Nanobody design against a Bacteroidota AraC-like DNA-binding protein

Target, an AraC-like DNA-binding protein from Bacteroidota (possibly a single domain): MHIDDIKAVYAIKSRLQLNLNEPPNIALLAKEAHMSAPKLRKLFKQTFGKGVFEYYQSTRMQEAAQLLKEKRLTVSEAGYRLGFTNLSHFSRVFEQYMGMKPKKYQSQQ

Starting nanobody (VHH): QVQLQESGGGLVQAGGSLRLSCAVSGITVSNNNMYWYRQAPGKQRELVAIILFSGTTAYADSAKGRFTISRDNTKNTVYLQMDNLKPEDTAVYYCNAKTMFDSYWGQGTQVTVSS

The site comprised the target's N-terminal M1 and H2, the helical residues I3, I6, K7, Y10 and K13, the stretch from K45 to G49, and Y55. In the starting binder, CDR1 and CDR3 met target Y10, while CDR2 and nearby framework residues covered the N-terminal region and target Q46 to G49. Numbering runs sequentially along each chain and follows no antibody scheme.

All structures and effects on binding were computed, not measured, and may be mistaken. Each variant was made from and compared with the template, meaning the best design so far. All edits were in the binder.

1. A58I enlarged a CDR2 alanine that lay against target M1 and I3. The edit was predicted to weaken binding. I58 touched target I3 and I6 but not M1, and the binder lost packing on target K7 and Q46, suggesting that the branched side chain displaced its neighbours.

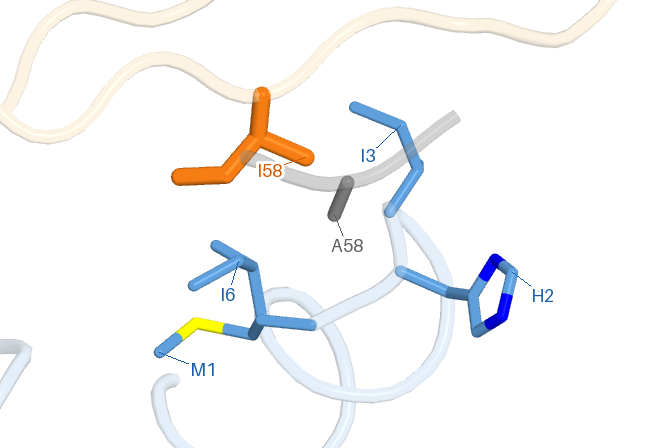
A58I near target M1, H2, I3 and I6, with the old side chain gray, the new one orange and target residues blue. In every panel, a dashed line is a polar contact in that particular model; some don't hold up in repeat predictions, and the text doesn't count them.

2. I50V, T56S and A58I changed CDR2 where I50 had touched target I3 and I6, T56 target M1, and A58 target M1 and I3. Predicted affinity decreased sharply. I58 spread over the target's N-terminal residues, but V50 only grazed target I3 and S56 had no stable contact. Binder L52 also left target Q46 and T47, so the bulk at 58 apparently could not make up for packing lost around it.

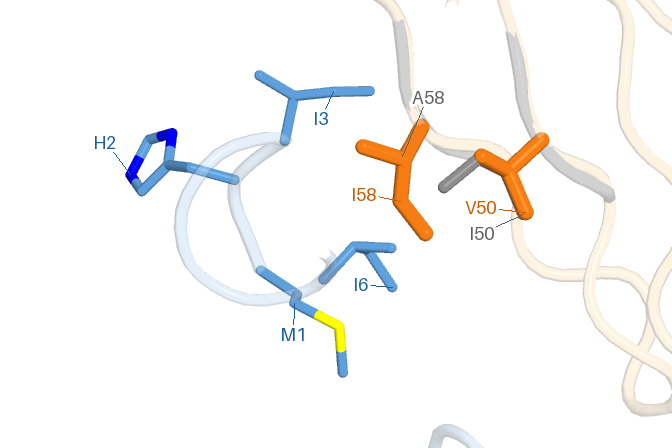
A58I and I50V near target M1, H2, I3 and I6, with the old binder laid onto the new pose.

3. Y35L in CDR1 was combined with L52Y and F53S in CDR2. Y35 had packed against and hydrogen-bonded to target Y10, L52 had touched target I6, Q46 and T47, and F53 had covered target Q46 to G49. Together the edits were predicted to impair binding severely. The binder could not be placed reliably, perhaps because two contact patches were disturbed at once.

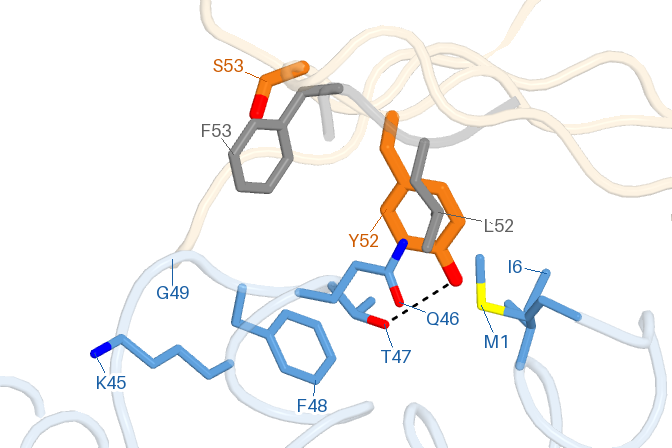
L52Y and F53S with target M1, I6 and K45 to G49.

4. Y35F removed the hydroxyl from the CDR1 tyrosine that hydrogen-bonded to and packed against target Y10. This was predicted to improve binding, and the variant became the template. F35 still lay against target Y10, while M100 and F101 in CDR3 gained packing on target Y55 and Q62. Binder Y59 lost its backbone hydrogen bonds to target M1 and I3. The ring at 35 seemed to suffice, and losing the hydroxyl may have let the binder settle differently.

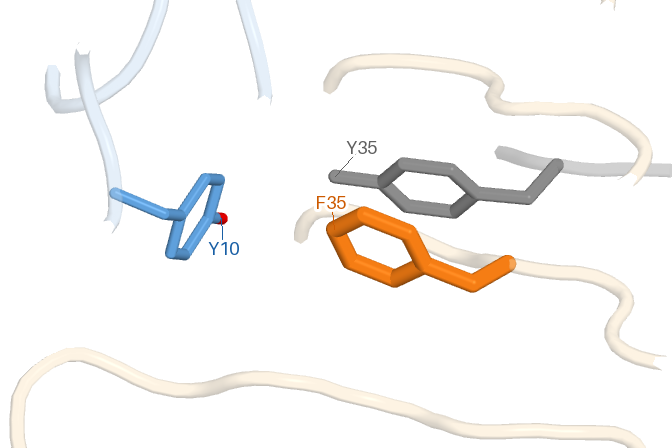
Y35F beside target Y10.

5. L52T put a shorter, polar residue in place of the CDR2 leucine, which now touched target M1, Q46 and T47. Predicted affinity decreased. T52 only brushed target Q46, and binder I50 lost its packing on target I3. Threonine probably lacked the reach and nonpolar surface to fill this space, a loss that a hydrogen bond from binder D61 to target H2 did not offset.

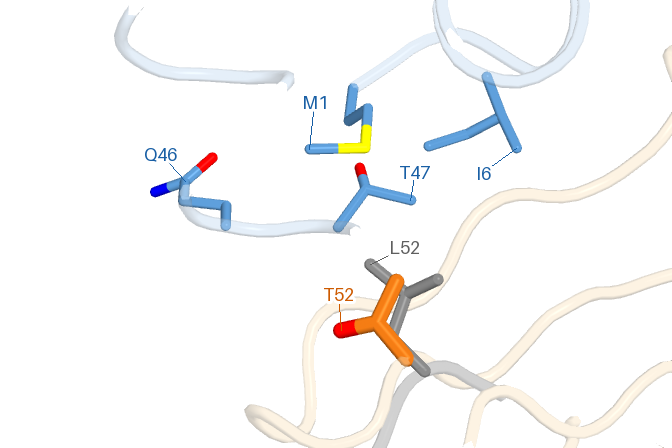
L52T with target M1, I6, Q46 and T47.

6. I50Y and A58F added rings to CDR2, and M100D added a charge to CDR3. I50 had touched target I3 and I6, and A58 target I3. M100 had rested on target Y55, with its backbone hydrogen-bonded to target K13. The combination was predicted to weaken binding. Y50 kept only target I6, F58 touched target M1 and I3, and D100 made backbone hydrogen bonds to target K13 and Q17 but left Y55. Crowding near target I3 or lost nonpolar contact in CDR3 could have been responsible.

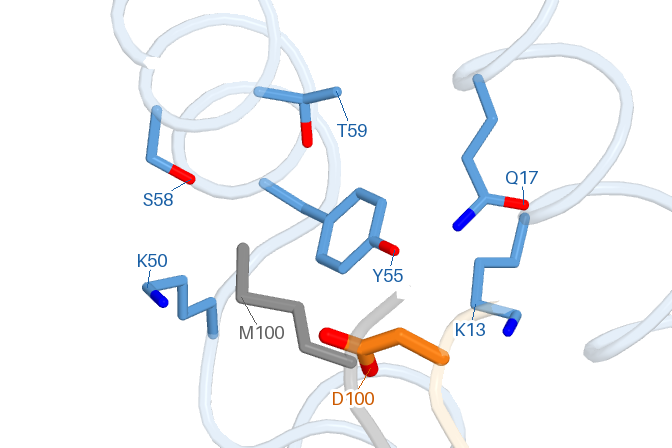
M100D with target K13, Q17, K50 and Y55.

7. Y59Q in CDR2 came with K98Y and M100E in CDR3. Y59 had grazed target I3, K98 had lain against target Y10, and M100 had engaged target K13 and Y55. These edits were predicted to impair binding. Q59 and Y98 kept similar contacts, whereas E100 lost the hydrogen bond and only skimmed the surface. A carboxylate may have suited target Y55 poorly, although that edit was not tested alone.

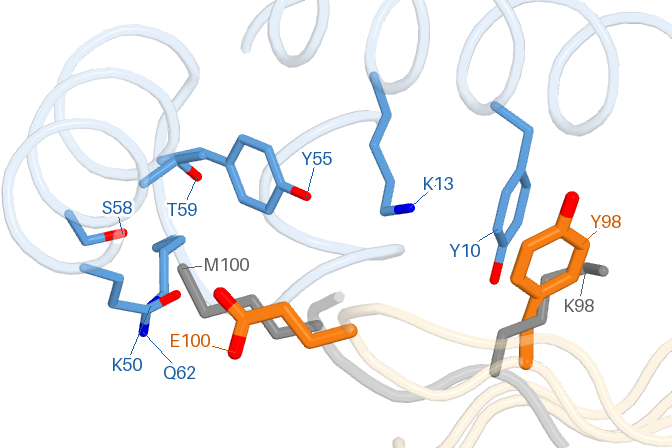
M100E and K98Y with target Y10, K13, K50, Y55 and Q62.

8. L52W, F53W and Y59D all fell in CDR2. L52 had touched target M1, Q46 and T47, F53 had covered target T47 to G49, and Y59 had grazed target I3. Predicted affinity decreased greatly, and no dependable bound arrangement emerged. Tryptophan may have been too large for position 52, but the other edits could have contributed.

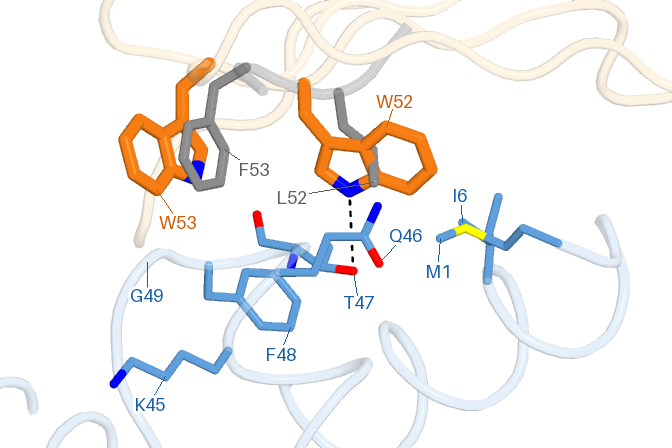
L52W and F53W with target M1, I6 and K45 to G49.

9. F53Y, T56I and T57M altered CDR2, where F53 had covered target T47 to G49, T56 had touched target M1, and T57 had no lasting contact. Predicted affinity stayed about the same, and the template was kept. Y53 hydrogen-bonded to the backbone of target K45, I56 touched target M1 and Q46, and M57 brushed target M1. Binder S54 also bonded to the backbone of target Q46. The contacts did not explain why these additions brought no net gain.

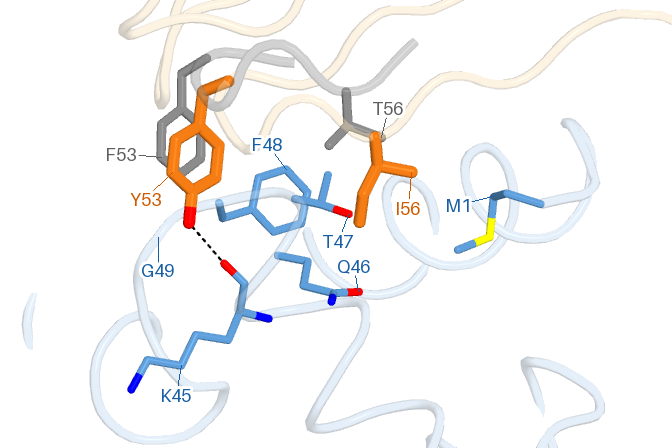
F53Y and T56I with target M1 and K45 to G49.

10. M100F replaced the CDR3 methionine that rested on target Y55 and bonded through its backbone to target K13. Binding was predicted to be essentially unchanged, and the edit was not kept. F100 packed against target K50 and Y55, and its backbone hydrogen bond moved to target Y55. One set of contacts seemed to have been traded for a comparable one.

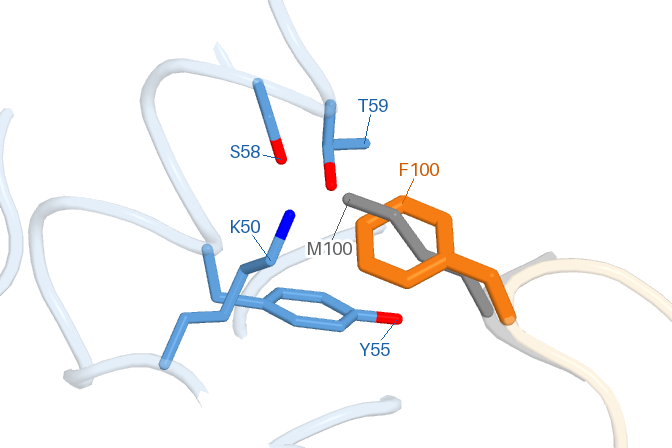
M100F with target K50, Y55, S58 and T59.

11. F101Y added a hydroxyl to the CDR3 ring that touched target T59 and Q62. Predicted affinity held about level, so the template stood. Y101 kept only the contact with target Q62, and its hydroxyl apparently found no useful partner.

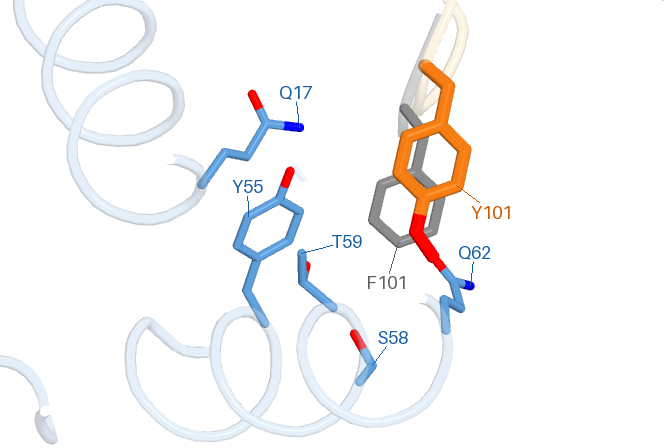
F101Y with target Y55, T59 and Q62.

12. F35L in CDR1 was joined by L52R and T56N in CDR2. F35 had lain against target Y10, L52 against target M1, Q46 and T47, and T56 against target M1. The set was predicted to weaken binding greatly. The binder's position became uncertain, plausibly because it lost a ring at one patch and gained a charge at a largely nonpolar one.

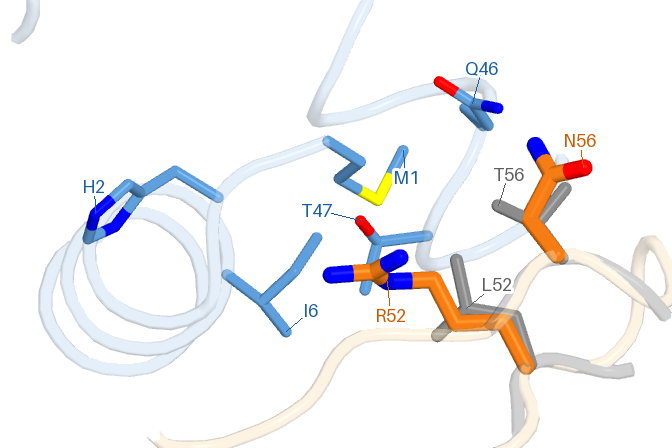
L52R and T56N near target M1, I6, Q46 and T47, with the variant laid onto the earlier design's pose.

13. F53W, on its own this time, enlarged the CDR2 ring over target T47 to G49. Little change in affinity was predicted, and F53 was retained. W53 hydrogen-bonded to the backbone of target Q46 and T47 and packed against target G49. The position appeared to accept different aromatic rings, so this edit alone was unlikely to explain variant 8.

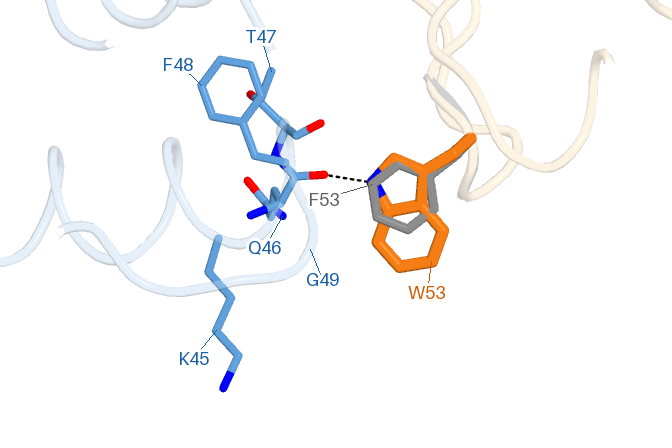
F53W with target K45 to G49.

14. N33R replaced the CDR1 asparagine that hydrogen-bonded to target Y10 and the backbone of target T47. This single edit was predicted to impair binding severely, and the complex could not be modelled with confidence. The short amide had bridged two parts of the site, a geometry that a long, charged arginine probably could not reproduce.

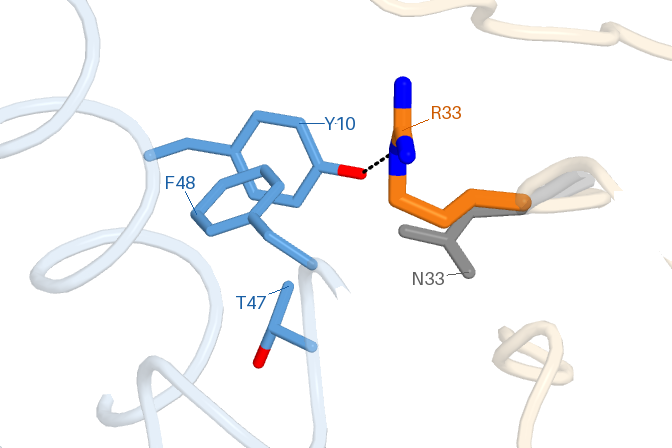
N33R with target Y10, T47 and F48.

15. T56I and T57M in CDR2 were combined with F101R in CDR3. T56 had touched target M1, T57 had no steady partner, and F101 had lain against target T59 and Q62. Predicted affinity increased, and all three edits entered the template. I56 touched target M1 and Q46, M57 grazed target M1, and R101 made no stable contact. Binder S54 packed against target Q46 and bonded to its backbone, while binder L52 traded target Q46 for I6. Similar CDR2 contacts had brought no gain in variant 9, so they did not fully explain the result, and no edit could be credited alone.

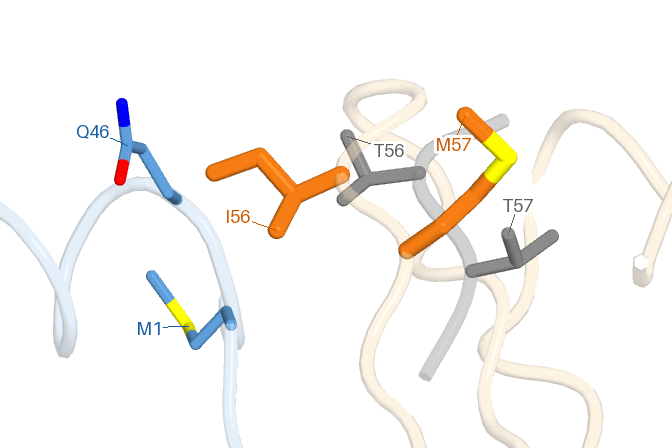
T56I and T57M with target M1 and Q46.

16. A58Y and Y59N in CDR2 accompanied M100W in CDR3. In this template A58 touched target M1 and I3, Y59 again made backbone hydrogen bonds to both, and M100 engaged target K13 and Y55. A large decrease in affinity was predicted. Y58 reached target I6 and W100 packed against target K50 and Y55, but the hydrogen bonds from binder positions 54, 59 and 100 were lost. The ring at 58 may have pushed the two backbones apart.

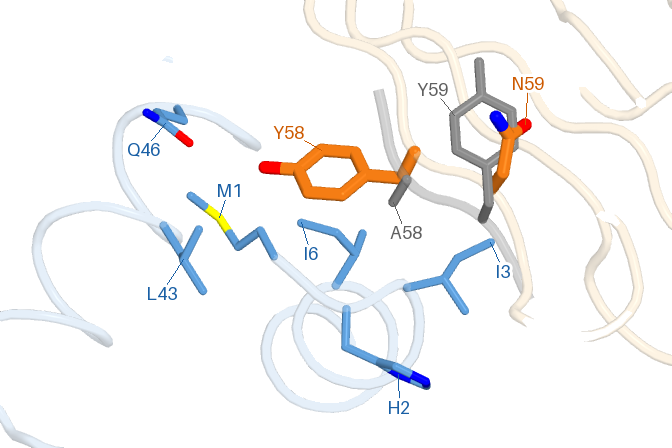
A58Y and Y59N with target M1, H2, I3, I6 and Q46.

The best design was variant 15, carrying Y35F, T56I, T57M and F101R. Its interface was modelled with confidence, and its predicted affinity was far above that of the starting nanobody.

Final sequence: QVQLQESGGGLVQAGGSLRLSCAVSGITVSNNNMFWYRQAPGKQRELVAIILFSGIMAYADSAKGRFTISRDNTKNTVYLQMDNLKPEDTAVYYCNAKTMRDSYWGQGTQVTVSS

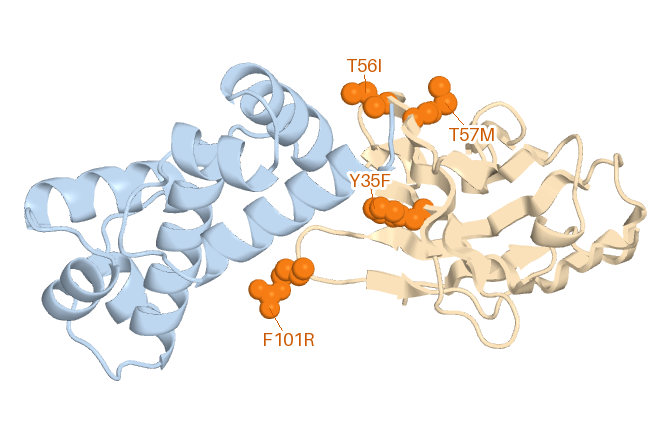
The final complex, with the target pale blue, the binder pale orange and side chains that differ from the start as orange spheres.

The predictions favored a binder that met target Y10 with a short hydrogen-bonding residue, N33, and an aromatic ring at 35, where phenylalanine outperformed tyrosine. Aliphatic side chains at binder positions 47, 50, 52 and 56 covered target M1, I3, I6, K7, Q46 and T47. Alanine was favored at 58, next to the backbone pairing of binder Y59 with the target's N-terminus. There was more freedom at binder position 53, which accepted other aromatic rings, at 100, which took methionine or phenylalanine, and at 101, which needed no stable contact.

Single edits argued against arginine at 33, threonine at 52 and isoleucine at 58. Predicted affinity also decreased whenever 35 became leucine, I50 was replaced, 52 or 58 was enlarged, or 100 became acidic, although most of that evidence came from combined edits.